Replacements in a minibinder designed against an LPS-assembly lipoprotein

The target was the LPS-assembly lipoprotein from Aquisalinus, or possibly one domain of it.

Target sequence: MSKVVSMKSMLKASAALALAAMTAACGFSPLYAERGAGLQASLSGIDITRIESETDAGYLLQSELQRRFRTGAAASHGLDIELDEKTLSEAITRQATTVQFTIRLIANYELRDVDGTVVLRDSAQAVTSYGAVPSQYATLVAREEAIRVASQMLADDIEIDLVLHFKNFN

Starting binder sequence: SLAAELESAQSAFAVALLDYVESGGKGKEELSKAFKSLTESYKKVIENLDEVSKQELFGYQHNKNVAEKAYKKVTN

Structure prediction before any mutation:
Amino acid sequence: MSKVVSMKSMLKASAALALAAMTAACGFSPLYAERGAGLQASLSGIDITRIESETDAGYLLQSELQRRFRTGAAASHGLDIELDEKTLSEAITRQATTVQFTIRLIANYELRDVDGTVVLRDSAQAVTSYGAVPSQYATLVAREEAIRVASQMLADDIEIDLVLHFKNFN
Amino acid sequence: SLAAELESAQSAFAVALLDYVESGGKGKEELSKAFKSLTESYKKVIENLDEVSKQELFGYQHNKNVAEKAYKKVTN
Repeated sequence: MSKVVSMKSMLKASAALALAAMTAACGFSPLYAERGAGLQASLSGIDITRIESETDAGYLLQSELQRRFRTGAAASHGLDIELDEKTLSEAITRQATTVQFTIRLIANYELRDVDGTVVLRDSAQAVTSYGAVPSQYATLVAREEAIRVASQMLADDIEIDLVLHFKNFN
Repeated sequence: SLAAELESAQSAFAVALLDYVESGGKGKEELSKAFKSLTESYKKVIENLDEVSKQELFGYQHNKNVAEKAYKKVTN
């Protein structure tokens, strides 16, 4: 690989690599698409009945799961989720000039069949972080983005657990 | 690069996992081999994270944990 690249091409390549690392961090989702039709049919039978959350993380997780499941009118299962959020702050430097927040989302969930019987009970968790900046508004935006990332990570975990359940590997 | 090796190992593991699940359990040796390769690739990336953010570390650790969970569920 000895091809010469310009400064602009190197910058675009670095941005693309960062995006690829983030999609690789999503694990199965991009690679799943080639084989996903049968798995999608299983997930489209799941209705997200309730996500209990004290914060906006519940809305973000519900939106992400609905996008993935694409549930039809004839749902065969209901999914109930209890979402817990823990936030921890820490100073990054000895001067405490930079503060970083770590967010842990824990989803405890139950899958119920048409009879209301719990057929799967499991949990998933995701950890993410964001840095405090001088602007309070910019910090709130960073927090929301960190929660959105954590919700995507939770959705990845929950999705594969559900797929394995319908393939009888739970 | 380490990122490229990880991406390749993840793809190989995902294919092996789906083949194993869709065949009803055939190809366990290929799945185990792909899992070991993926685990080694994550170890290399995580050990060389001096230059990356905590968010990247958490992402790699999460994906590693998801793969381990899936592997254990289908092989146990």

All structures and binding changes described here were computed, and none was measured.

The first mutant combined D19R in binder helix 1 with N63T in helix 3. D19 had formed a salt bridge with target R35, and N63 had rested against target C26. Predicted binding was much stronger, and this mutant became the parent sequence. R19 found no stable partner, T63 only grazed target F28, and binder F13, L18 and V66 each lost some packing. These contacts did not explain the gain.

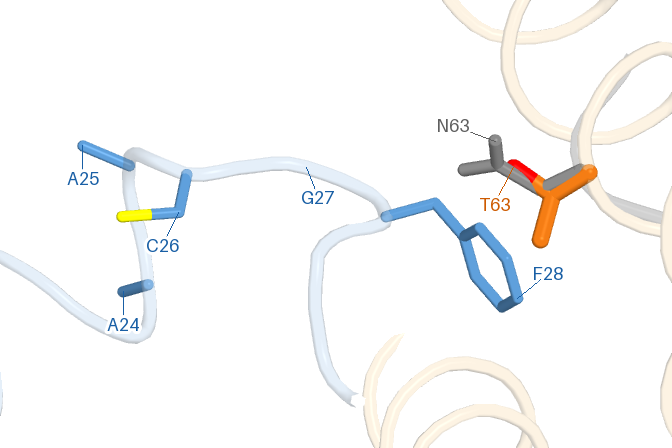
N63T near target C26, G27 and F28, with the old side chain in gray, the new one in orange and target residues in blue. Each close-up shows one of several predicted models, with close polar atoms joined by dashes; the text counts only contacts that most of the models share.

L17I and G59L were tested next. In the parent sequence, L17 had no consistent target contact and G59 lightly touched target M153. The pair was strongly disfavored by the calculation and was dropped. No reliable pose emerged. Leucine may have crowded a space suited to glycine, although the β-branched isoleucine could also have disturbed helix 1.

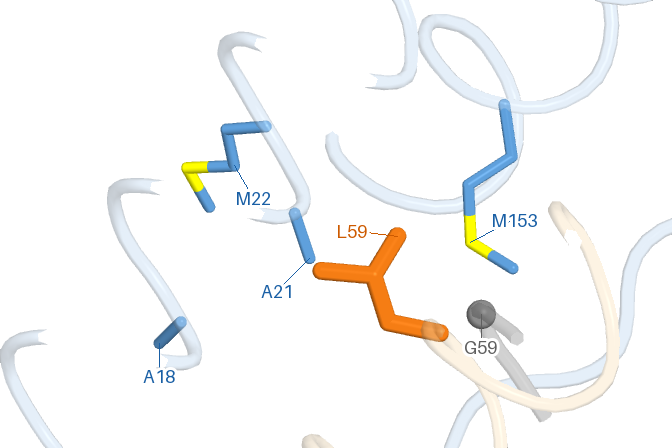
G59L near target A21, M22 and M153.

E22L and Q55L replaced two polar side chains with leucine. E22 had brushed target L39 and K167, while Q55 had hydrogen-bonded to target T128. The mutant was predicted to weaken binding and was not kept. L22 lay against target L39, but L55 only skimmed target T128 and S129. The added nonpolar contact possibly failed to offset the lost hydrogen bond.

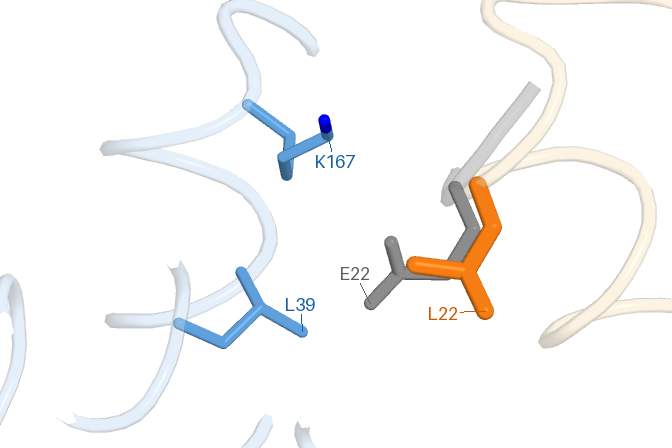
E22L near target L39 and K167.

The next mutant paired V15I with the reversion T63N. V15 had lacked a regular target contact, and T63 had only grazed target F28. These replacements were expected to enhance affinity, and both entered the parent sequence, which retained R19. I15 just reached target R35, while N63 nestled against target F28 and L31. Asparagine may have fitted this loop better than the branched threonine, but its contribution could not be separated from that of I15.

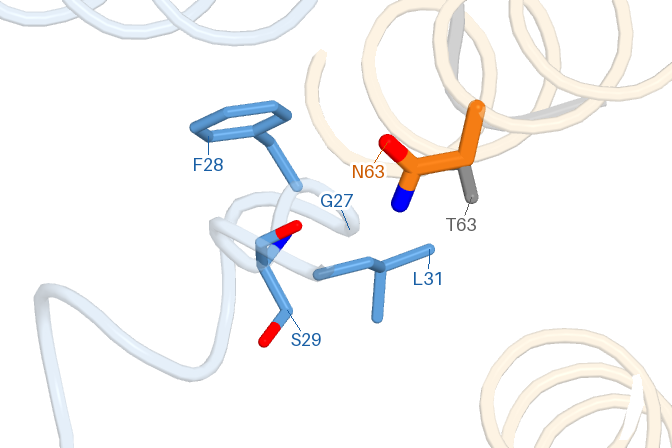
T63N near target G27, F28, S29 and L31.

A14N and V74A altered opposite ends of the binder. A14 had sat against target L31 and Y32, and V74 against target L164 and F169. Predicted binding was far weaker, so the parent sequence was retained. N14 kept only target L31, and A74 made slight contact with target L164. The pose shifted, and binder Y20 and V21 lost target F169 while binder N63 lost target F28. A polar amide at one hydrophobic patch and a shortened side chain at another probably loosened the fit.

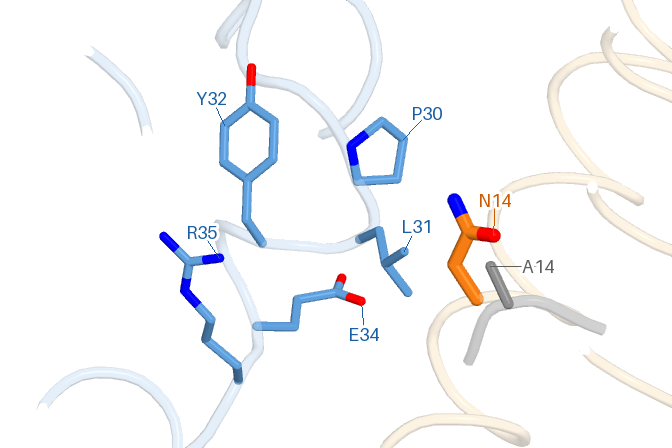
A14N near target L31, Y32 and R35.

L18M was combined with E56G. L18 had lain against target Y32 and R35, and E56 against target C26. The combination was computed to be highly unfavorable and was discarded. M18 contacted target L39 instead, G56 had no lasting contact, and binder K69 lost its salt bridge to target D122. Glycine removed a packing side chain and may also have destabilized helix 3, though the altered packing at position 18 could have contributed.

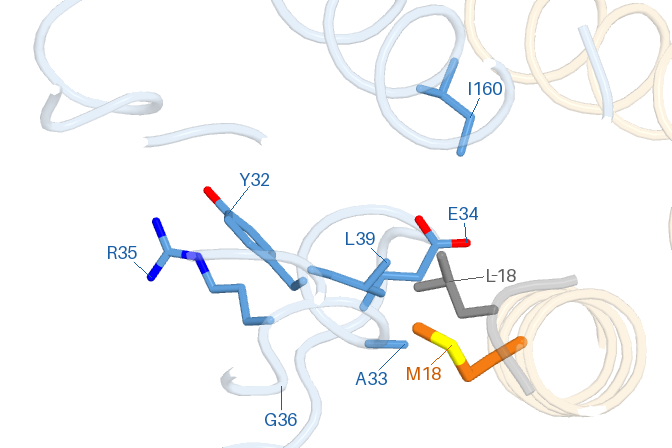
L18M near target Y32, R35 and L39.

Q55D and K73R both lay in helix 3. Q55 had lightly touched target C26 and S129, whereas K73 had formed salt bridges with target D122 and D161 and leaned on target L164 and N170. The mutant was expected to reduce affinity sharply and was set aside. R73 preserved the lysine's contacts, and D55 hydrogen-bonded to target S129. Binder L18 gained target L39, while binder A14 lost target Y32. The local contacts offered no clear explanation, although the cost of partly burying an aspartate might have outweighed its hydrogen bonds.

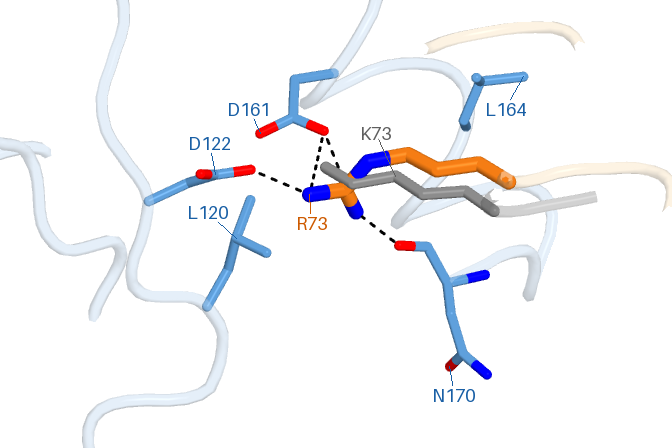
K73R near target D122, D161, L164 and N170.

In the following mutant, E22D accompanied K69S. E22 had rested on target L39. K69 had formed salt bridges with target D122, D157 and D161 and a hydrogen bond to the backbone of target S123. The calculation strongly disfavored this mutant, leaving the parent sequence unchanged. The complex could not be modelled with confidence. Serine lacked both the reach and the charge to engage the acidic cluster, a plausible cause, although the shortening at position 22 was not tested alone.

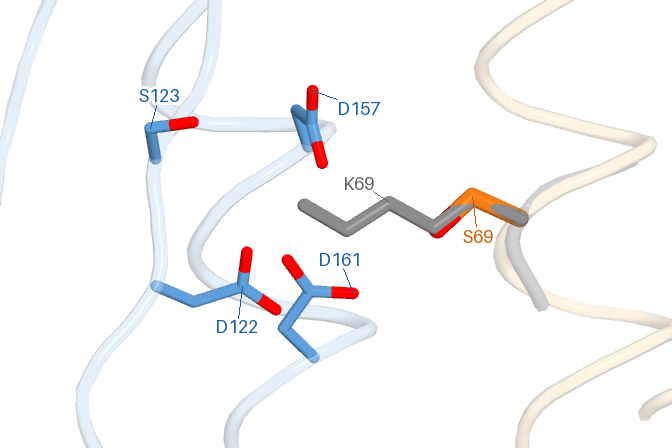
K69S near target D122, S123, D157 and D161, with the mutant laid onto the parent's pose.

G59E and Y60M changed adjacent residues. G59 had been in light contact with target C26, G27, F28 and M153, and Y60 had lain against target G27, with a hydrogen bond between their backbones. The replacements were predicted to weaken binding greatly and were not carried forward. E59 pressed against target M153, M60 lost hold of the target, and the pose moved. Binder Q55 gained a hydrogen bond to target T128, but binder A14 and N63 lost target Y32 and F28, respectively. As with leucine earlier, a side chain at position 59 may have obstructed close approach.

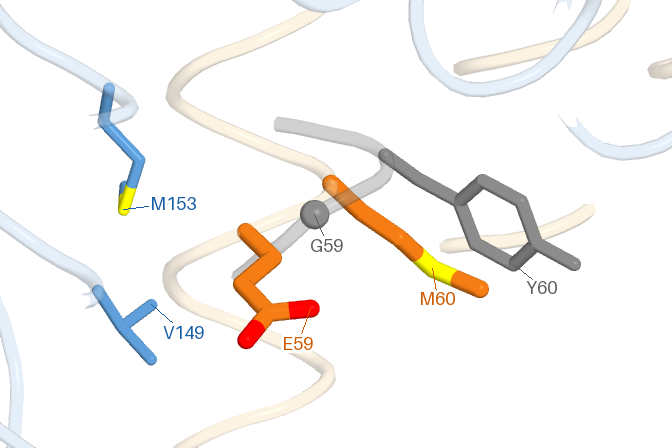
G59E and Y60M near target V149 and M153, with the old binder laid onto the new pose.

F58K was then tested with Y60F. F58 had covered the target strand residues T102, V127, T128 and S129, while Y60 had engaged target G27. Predicted binding was much weaker, and neither replacement was kept. K58 retained only target V127 and T128, and F60 had no persistent contact. Binder E22 gained a hydrogen bond to the backbone of target G36, but binder A14 lost target Y32 and binder K54 lost its salt bridge to target E90. Lysine probably covered the strands less well than a flat ring, and the tyrosine hydroxyl may have helped indirectly to position the loop.

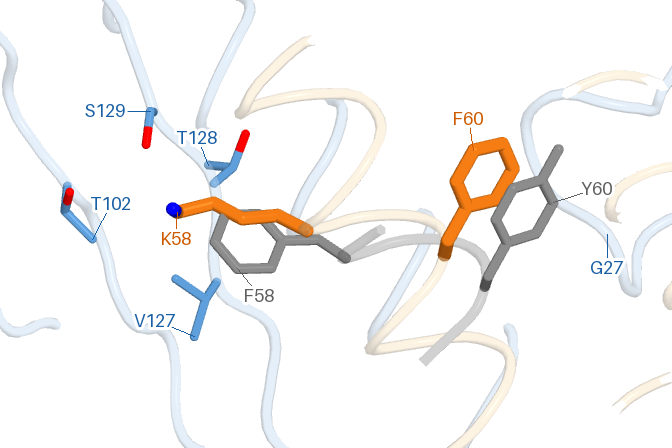
F58K and Y60F near target G27, T102, V127, T128 and S129.

Another mutant carried L18Y and K72R. L18 had contacted target Y32 and R35, whereas K72 had no stable partner on the target. Predicted binding was essentially unchanged, and the parent sequence stayed in place. Y18 kept the leucine's contacts, extended to target L39 and I160, and hydrogen-bonded to the backbone of target Y32. R72 remained unengaged, and binder K69 lost its salt bridge to target D122. The site apparently accommodated tyrosine, with gains and losses perhaps cancelling.

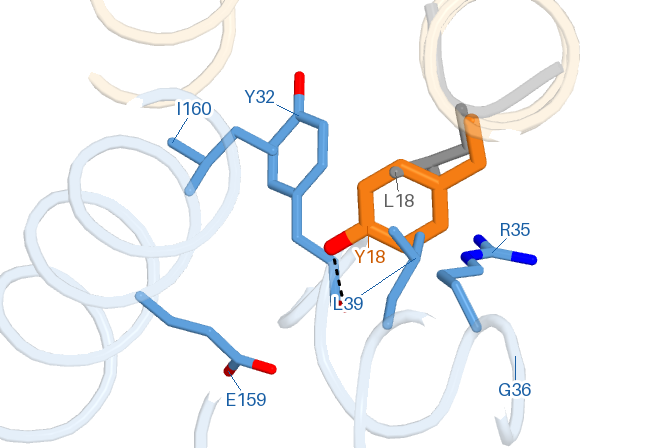
L18Y near target Y32, R35, L39 and I160.

L18F and E56Q revisited the leucine beside target Y32 and R35 and the glutamate beside target C26. The pair was expected to reduce affinity substantially and was dropped. F18 only brushed target R35, and Q56 no longer held target C26. Unlike tyrosine, phenylalanine had no hydroxyl with which to anchor its ring. The result also resembled that of the E56G mutant, so either position could have been responsible.

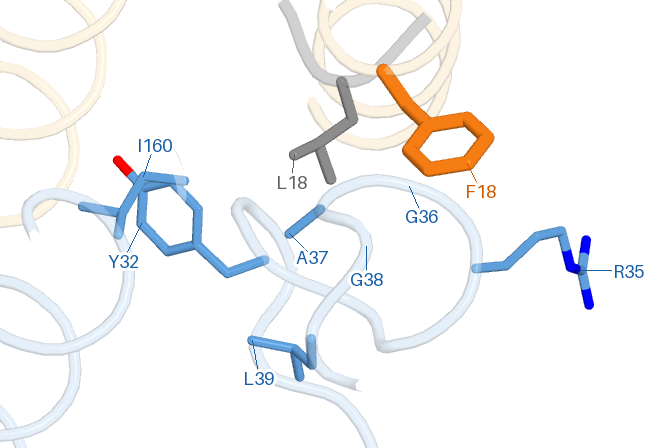
L18F near target Y32, R35, G36 and L39.

Q10M was paired with K73H. Q10 had grazed target L31, and K73 had bridged target D122 and D161 while touching target L164 and N170. This mutant was computed to be very unfavorable and was not adopted. In a shifted pose, M10 met target G27 and F28, binder F13 gained target F28, and binder A14 lost target Y32. H73 lay against target L164 and hydrogen-bonded to the backbone of target F169 and N170, but formed no salt bridges. The new contacts probably could not compensate for exchanging lysine for a shorter, largely neutral side chain.

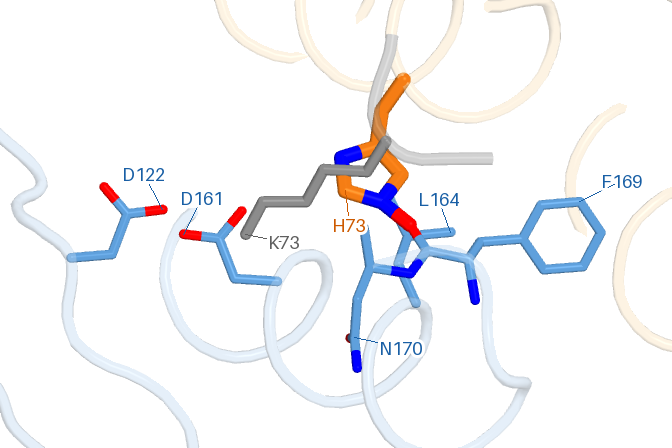
K73H near target D122, D161, L164, F169 and N170.

E56Q and Y60F were also tested together, at the residues that had contacted target C26 and G27, respectively. Predicted binding was far weaker, and the parent sequence was again retained. No dependable pose was obtained. Each replacement had previously been accompanied by loss of its loop contact, suggesting that even conservative changes could disturb this part of the interface.

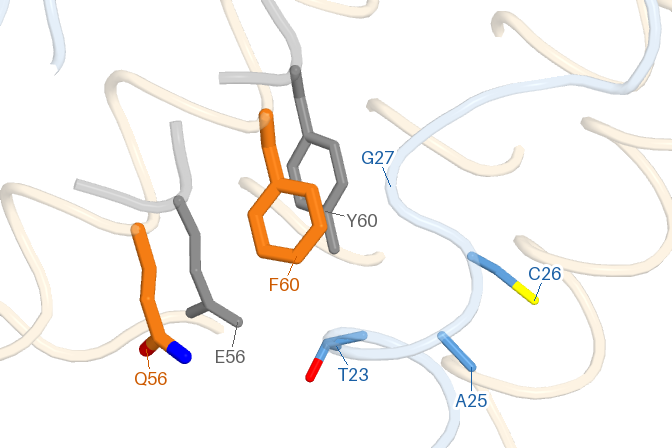
Y60F and E56Q near target A25, C26 and G27.

S8K was combined with V66R. S8 had made no sustained target contact, while V66 had sat against target Y32 and D157. The mutant was heavily disfavored by the calculation and was discarded. Its placement on the target was uncertain. Although target D157 offered an opposite charge, arginine may have been too large for the space that valine filled, and an effect of K8 could not be excluded.

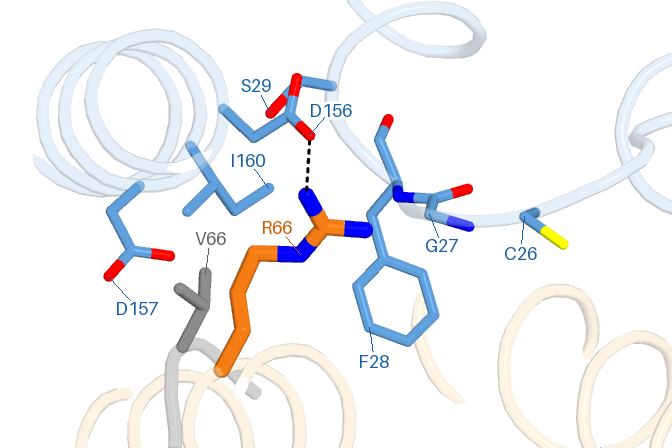
V66R near target F28, D156, D157 and I160.

The best design came from the fourth mutant and differed from the start only by V15I and D19R. Its predicted binding was much stronger, and its interface was modelled with confidence.

Final binder sequence: SLAAELESAQSAFAIALLRYVESGGKGKEELSKAFKSLTESYKKVIENLDEVSKQELFGYQHNKNVAEKAYKKVTN

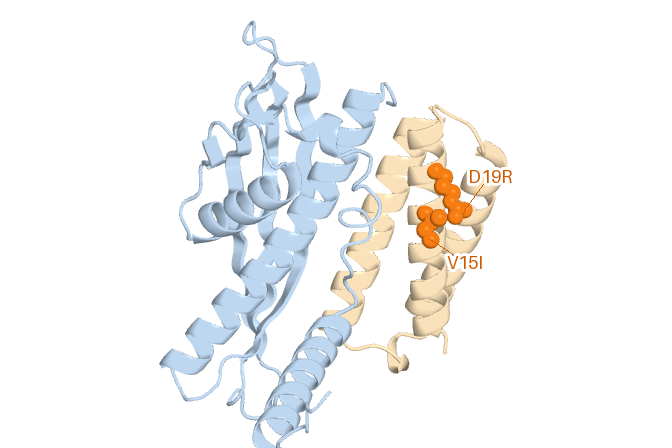
The final complex, with the target in pale blue, the binder in pale orange and the side chains that differ from the start as orange spheres.

Because replacements were paired, preferences at single positions remained inferences. The predictions favored keeping I15 and R19, although neither made substantial target contact. Binder helix 1 supplied mainly nonpolar packing: a small A14 against target L31 and Y32, L17 against target Y32 and I160, and leucine or tyrosine at position 18 against target Y32 and R35. Binder Y20, V21 and V74 gathered around target F169.

In helix 3, the predictions favored long, positively charged K69 and K73 at the acidic cluster of target D122, D157 and D161, an aromatic F58 over the target strands, and a compact V66. Binder E56, G59, Y60 and N63 suited the target segment from C26 to L31, while the untested K54 and H62 engaged target E90 and M153, respectively. The changes to avoid, by these calculations, were added bulk at positions 59 and 66, a polar residue at 14, a smaller one at 74, loss of charge at 69 or 73, and even conservative replacements of Q55, E56 or Y60.